The target was arsenate reductase from Francisellaceae.

Target sequence: MIKVFGINNCTSVRNTLKFFEEKDKKVEYVNLRQEKPTWQEMQKIKQIGHFETIDLFNSNGKLFAEMGLKDRFDSLSEEEAFKLLVTDALLFKRPLVVDGNYARTGWNKKEYEEKWG

Starting minibinder sequence: QPSLSLDELKNLISKFYTNDDAGSVYDNLLEFIEDPEVQRAVEEAYKAAERFWDLRRSGKASEEEIRKARELMIRKAERVKEAAARAYERAAQ

In silico complex, binder last:
Amino acid sequence: MIKVFGINNCTSVRNTLKFFEEKDKKVEYVNLRQEKPTWQEMQKIKQIGHFETIDLFNSNGKLFAEMGLKDRFDSLSEEEAFKLLVTDALLFKRPLVVDGNYARTGWNKKEYEEKWG
Amino acid sequence: QPSLSLDELKNLISKFYTNDDAGSVYDNLLEFIEDPEVQRAVEEAYKAAERFWDLRRSGKASEEEIRKARELMIRKAERVKEAAARAYERAAQ
């Protein structure tokens, strides 16, 4: 089961959902404004996708900047970072896609075709 | 006061050149930009970037089509930087 985490007004999330619909792939969409993973679930997702912790954050986004995270991020433990991440949908890198033992962030049509095409 | 320096904002704008997820670049820029002139310029750059990356990914576009689309994307993104500079200058007065 493919799981897509995002928010409704995100252009990259719309592109991702459209891609899966066109391929007749069933997805579970999780609206991060309504329901967030636990910080422990984010730790598991990090392992699945072989991410660095910061890859799961929208580090180019306004909330990340306003919270001073550009300067503070390296001082946070993984646990502290994920506890912070799950407080606000706008901190998440979107979309986050999880499919069994595979996970990725962001939209990339070529890579999506290679994986699910 | 803007949450980013002008140089930092220009770096974000330049991500249109290298990030084939143009929608992500667009969405992030609109979080920082409230000025309508700059917002319109960002929207134009987004459309040009999307066009360029679609052509490049297709494998069917001629080198000339790809080059023209890249030139347009760059021109539109540079116009965003110019509009942003004007907006920062207005905010400083």

No experiment stands behind these structures or binding outcomes; all are computed predictions.

The first trial made the swap R57A in helix 3 of the binder, where the arginine lay against the target's K110. R57A made predicted binding stronger, and the variant became the current lead. The alanine only grazed K110. Arginine and lysine are both positively charged, so the gain probably came from removing a repulsion that outweighed the value of the contact.

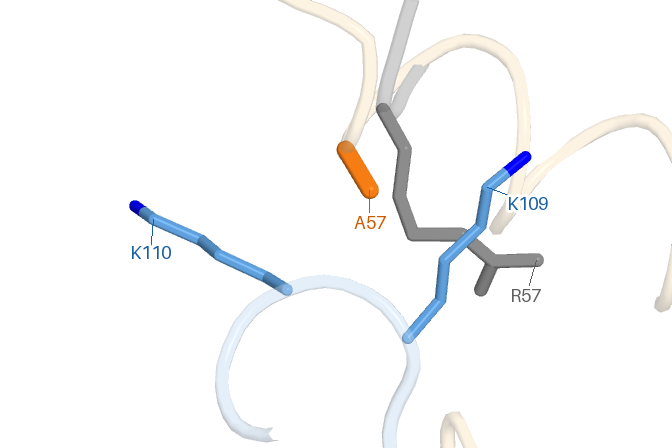
R57A beside target K109 and K110, with the old side chain in gray, the new one in orange and the target's residues in blue. The close-ups each come from a single predicted structure, whose polar contacts are dashed; some don't hold up in repeat predictions, and the text doesn't count them.

Y26F removed the hydroxyl from a helix 2 tyrosine that had only glancing contact with target T11. Relative to the current lead, it did essentially nothing to predicted binding and was not kept. The phenylalanine met T11 just as lightly, suggesting that the hydroxyl had contributed little. Elsewhere, binder F32 lost its contact with target A65 at no evident cost.

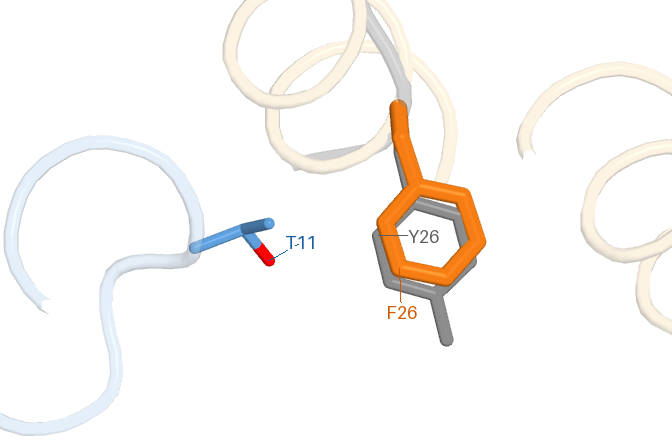
Y26F beside target T11.

The next trial paired L12V in helix 1 with Y46W in helix 3. The leucine had rested against target N60, and the tyrosine against target T11. The variant's predicted affinity sank far below that of the current lead. It could not be placed reliably on the target, so its contacts were unknown. A shorter valine may have lost reach, or a bulkier tryptophan may have crowded T11, but the trial could not separate these effects.

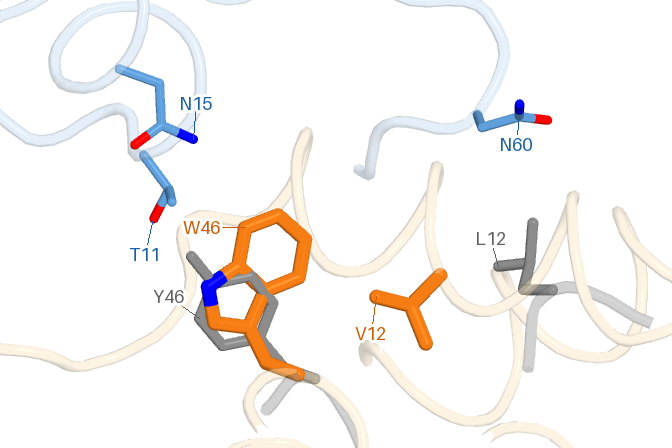
L12V and Y46W laid onto the earlier design's pose, with target T11, N15 and N60.

D27E lengthened an acidic side chain in helix 2 by one carbon. The aspartate had nestled against target C10 and T11, hydrogen bonding to both the backbone and the side chain of T11. With D27E on the binder, computed affinity decreased relative to the current lead. The glutamate kept the packing and the backbone bond but lost the bond to the threonine's side chain. Since the charge was unchanged, the exact position of the carboxylate seemed to matter.

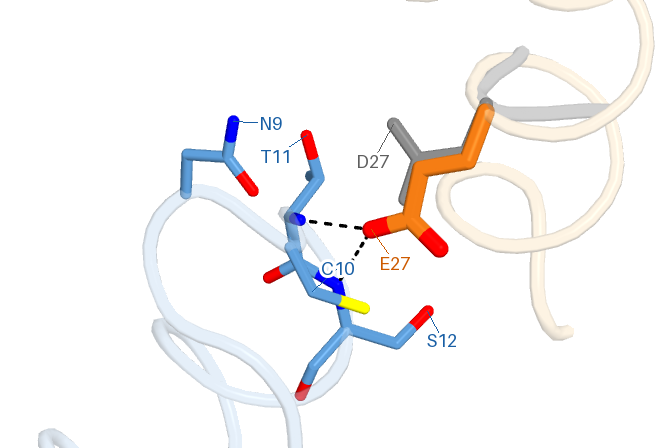
D27E with target N9, C10, T11 and S12.

E31D and Y46N were tried together. In helix 2, binder E31 had lain against target K62 and hydrogen bonded to its backbone, while binder Y46 had touched target T11. The pair made predicted binding much weaker, and no dependable bound arrangement emerged. Both swaps shortened a side chain and could have left it unable to reach its partner, although neither could be blamed individually.

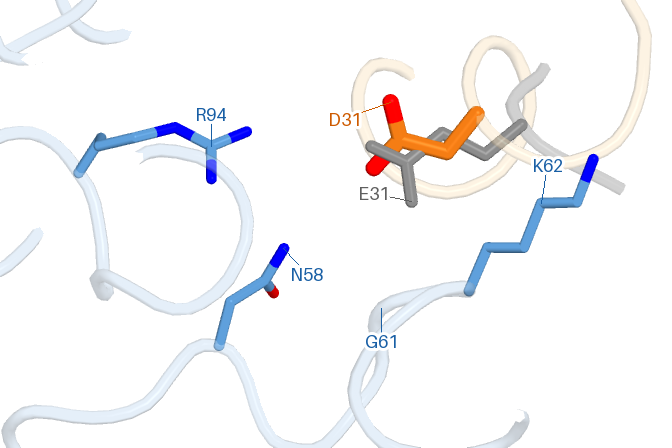
E31D with target N58, G61, K62 and R94.

D21R reversed a charge in the binder's loop before helix 2. The aspartate had hydrogen bonded to target S12 and to the backbone of target W107, while also packing against that tryptophan. The effect on modelled binding was to reduce it sharply. The arginine made neither bond and scarcely reached W107, and the binder shifted. Binder G23, Y26 and Y88 found contacts with target S12, T11 and S59, respectively, while binder L12, D20 and F32 lost theirs with target N60, N108 and G61. A long, positive hydrogen bond donor apparently could not stand in for a compact acceptor.

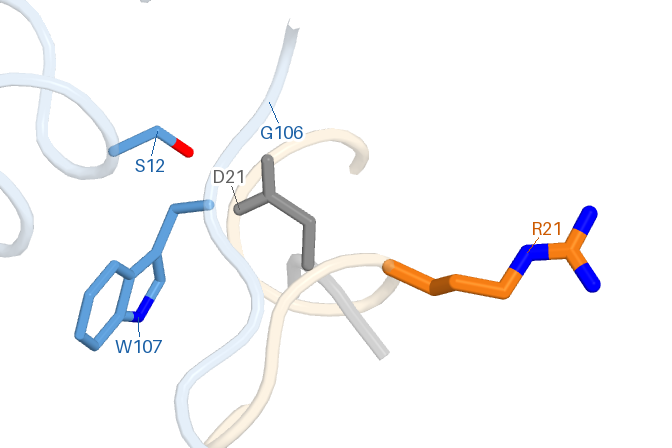
D21R with target S12, G106 and W107.

P2R changed a loop residue near the binder's N terminus that had no lasting contact with the target. The variant's predicted affinity stayed about level with the current lead, which was retained. The arginine found no stable partner either, which probably explained why the added charge mattered so little. Binder F32 again lost touch with target A65.

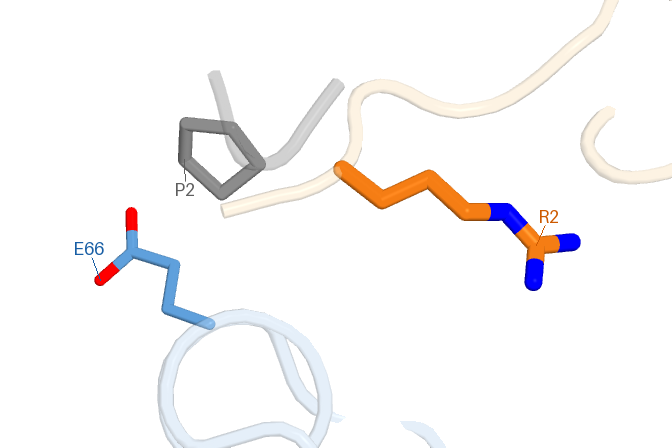
P2R near target E66.

Another trial combined D27P with D54S. Binder D27 had touched target C10 and hydrogen bonded to T11, whereas D54, in helix 3, had only brushed target K109. With both swaps on the binder, computed affinity fell far below that of the current lead, and the complex could not be modelled with confidence. Proline lacks aspartate's hydrogen bonding group and tends to disturb helices, making it the likelier cause, though this trial alone could not show that.

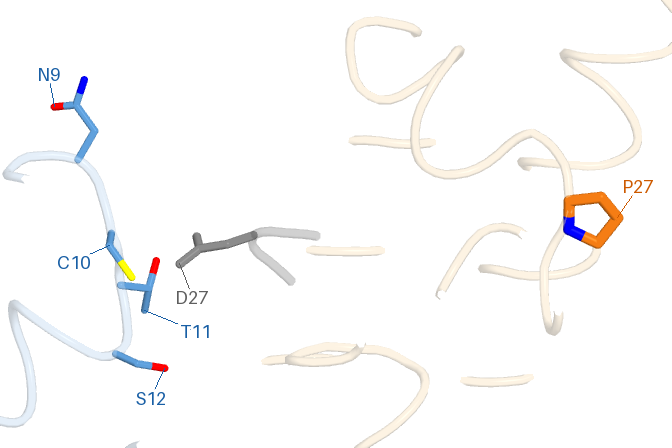
D27P laid onto the earlier design's pose, with target N9, C10, T11 and S12.

L12S put a small polar residue in place of the helix 1 leucine that leaned on target N60. The swap made predicted binding weaker. The serine had no consistent contact with the target, and binder F32 came away from target A65. Because that second loss had also occurred in neutral variants, the missing leucine bulk against N60 was the more plausible explanation.

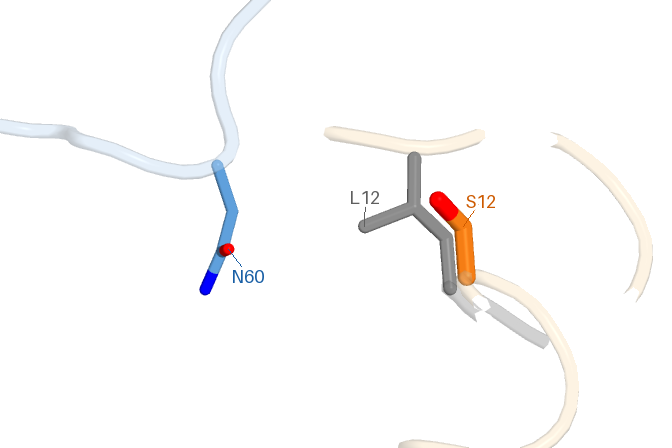
L12S beside target N60.

S3L replaced a serine in the binder's N-terminal loop that had no settled contact with the target. What this variant did to predicted binding was improve it, and S3L joined R57A in the current lead. The leucine lay against target A65 and E66. It probably extended the interface by covering the alanine's methyl group and the hydrocarbon part of the glutamate, since even charged residues offer some nonpolar surface.

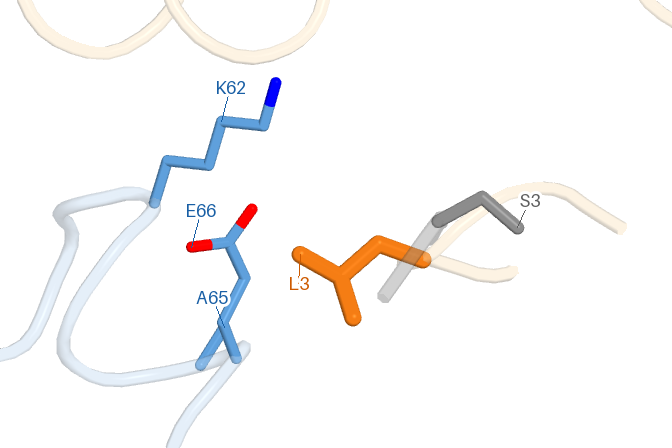
S3L with target K62, A65 and E66.

D21S shortened the loop aspartate that bonded to target S12 and the W107 backbone, and removed its charge. The variant's expected affinity dropped far below that of the current lead. No trustworthy pose was available to inspect. Serine can form hydrogen bonds, but its hydroxyl presumably could not span both partners as the carboxylate had.

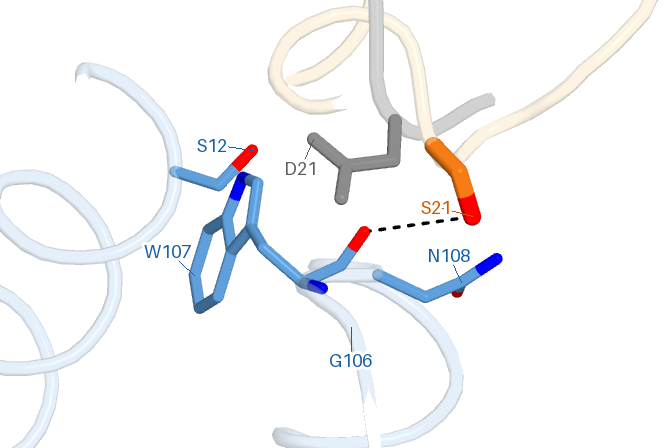
D21S with target S12, G106, W107 and N108.

L3Y and D21W introduced aromatic rings at two loop positions. Binder L3 had covered target A65 and E66, and D21 had linked target S12 and W107. With this pair on the binder, predicted affinity decreased greatly, and the binding geometry was left uncertain. The other swaps at position 21 suggested that losing the aspartate could account for the drop, so the trial said little about tyrosine at position 3.

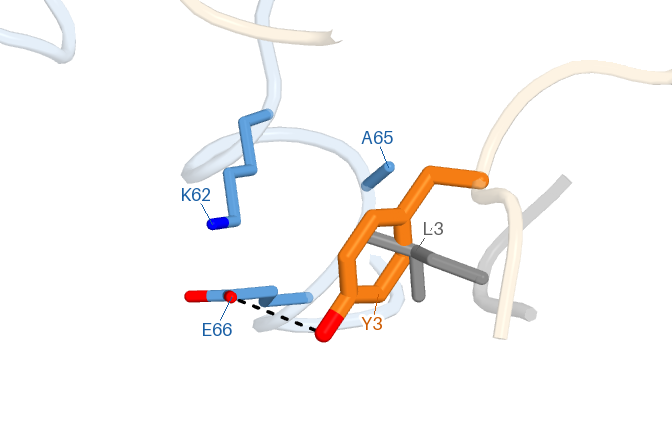
L3Y with target K62, A65 and E66.

D54M exchanged the helix 3 aspartate that skimmed target K109 for a longer, nonpolar residue. It made predicted binding no different to speak of, and the current lead kept its aspartate. The methionine did settle against K109. That packing may merely have offset the loss of an attraction between opposite charges.

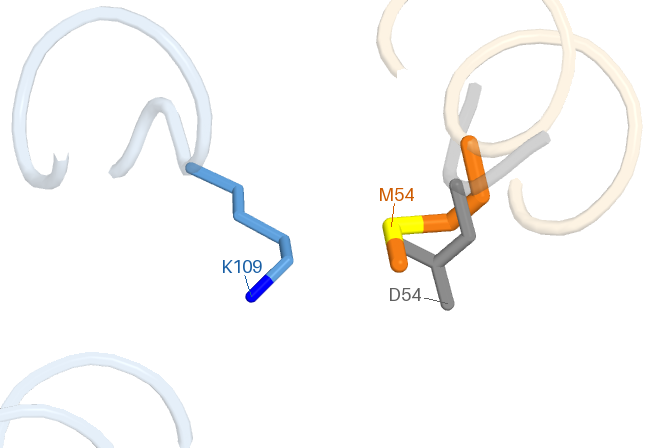
D54M beside target K109.

D27P was then tried alone, replacing the helix 2 aspartate that touched target T11 and bonded to its backbone and side chain. Its effect on computed binding, relative to the current lead, was a severe reduction. Once more the binder had no convincing placement. The proline was thus sufficient without D54S, probably because it both removed the hydrogen bonds and strained the helix.

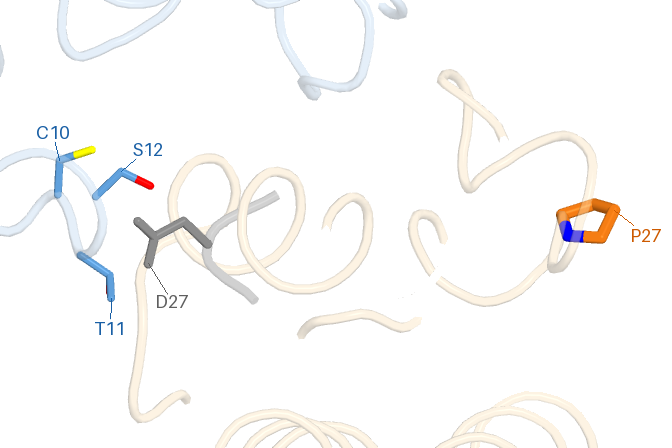
D27P laid onto the earlier design's pose, with target C10, T11 and S12.

K15Q replaced a helix 1 lysine that lay alongside target N60. The variant's modelled affinity remained roughly level with the current lead, and the swap was not carried forward. The glutamine formed a hydrogen bond to N60. Such a bond may bring little net gain when both amides could otherwise bond to water.

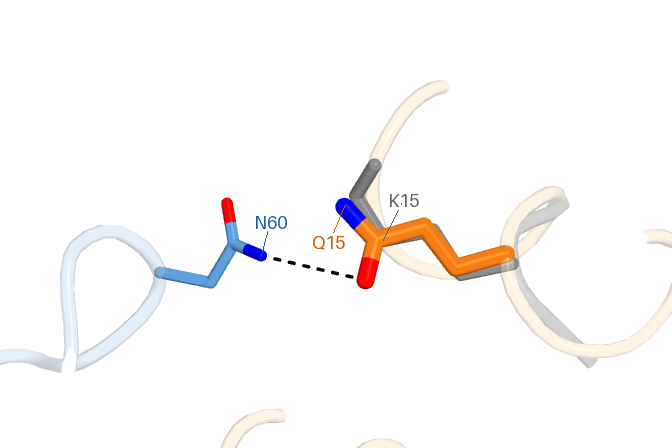
K15Q beside target N60.

D27S put a short, neutral side chain in place of the aspartate that hydrogen bonded to target T11. With D27S on the binder, predicted affinity decreased relative to the current lead. The serine lost those bonds and made only faint contact with target C10 and T11. Serine thus appeared too short where glutamate had appeared too long, and the heavier penalty for proline was consistent with an added cost to the helix.

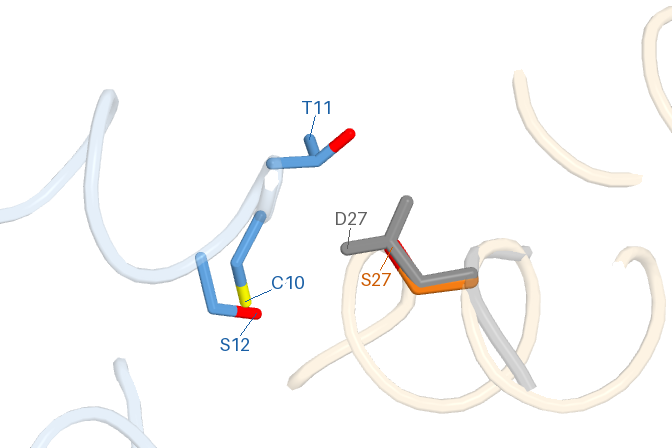
D27S with target C10, T11 and S12.

K15E reversed the charge of the binder lysine resting on target N60. It left predicted binding about the same, and the current lead stood. The glutamate hardly touched N60. With positive, neutral and negative residues all faring alike, position 15 seemed to contribute little.

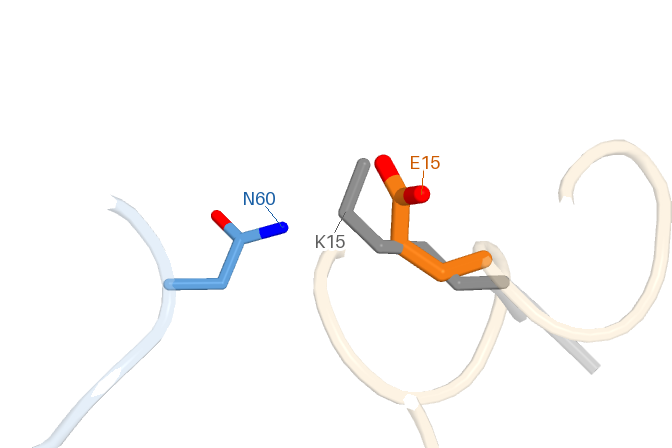
K15E beside target N60.

D20P and A22P placed prolines on either side of binder D21. In the loop, D20 had hydrogen bonded to target N108, while A22, at the start of helix 2, had no regular target contact. What the pair did to predicted binding was improve it, and both swaps entered the current lead. P20 rested against N108, and P22 had no persistent partner. Elsewhere, binder A57 gained contact with target K109, and binder S24 lost a hydrogen bond to target K93. Proline often suits loops and the first turn of a helix, so the pair may have stiffened the backbone that presented D21. Neither swap was tested alone.

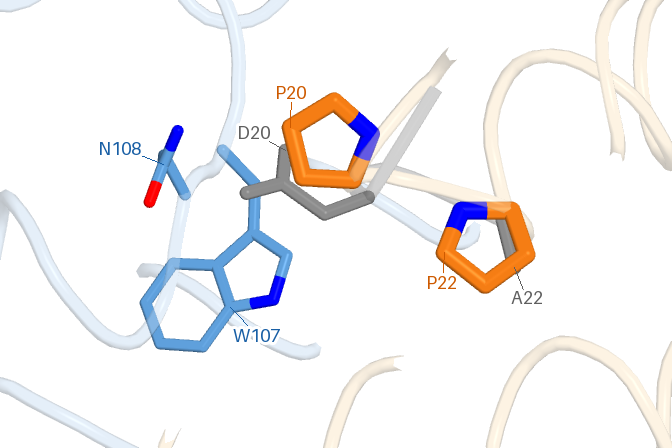
D20P and A22P with target W107 and N108.

The best design overall carried S3L, D20P, A22P and R57A. It was predicted to bind far better than the starting design, and its interface was modelled with confidence.

Final sequence: QPLLSLDELKNLISKFYTNPDPGSVYDNLLEFIEDPEVQRAVEEAYKAAERFWDLRASGKASEEEIRKARELMIRKAERVKEAAARAYERAAQ

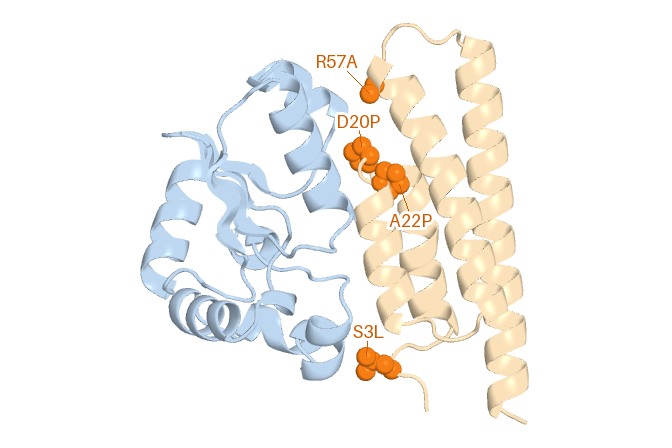
The whole final complex, with the target in pale blue, the binder in pale orange and the side chains that differ from the start as orange spheres.

Taken together, the predictions favored a binder anchored by two aspartates: D21 against target S12 and W107, and D27 against target T11. Every replacement tried at either position lowered predicted affinity, even the conservative D27E. They also favored leucine over serine at binder positions 3 and 12, to cover target A65 and E66 and target N60, respectively. Around these, binder S24 hydrogen bonded to target S12, N28 to target N58 and E31 to the backbone of target K62, while the aromatic F32 lay on target G61, K62 and A65, and Y46 on target T11. These supporting residues were never varied alone, so their individual requirements remained open.

The predictions further favored a small, neutral residue at binder position 57, facing target K109 and K110, and the proline pair flanking D21. Binder positions 2, 15, 26 and 54 tolerated the single swaps tried. The changes they argued against were arginine facing the target's lysines, proline at position 27 within helix 2, the paired swaps that replaced Y46 along with L12 or E31, and above all the loss of either anchoring aspartate.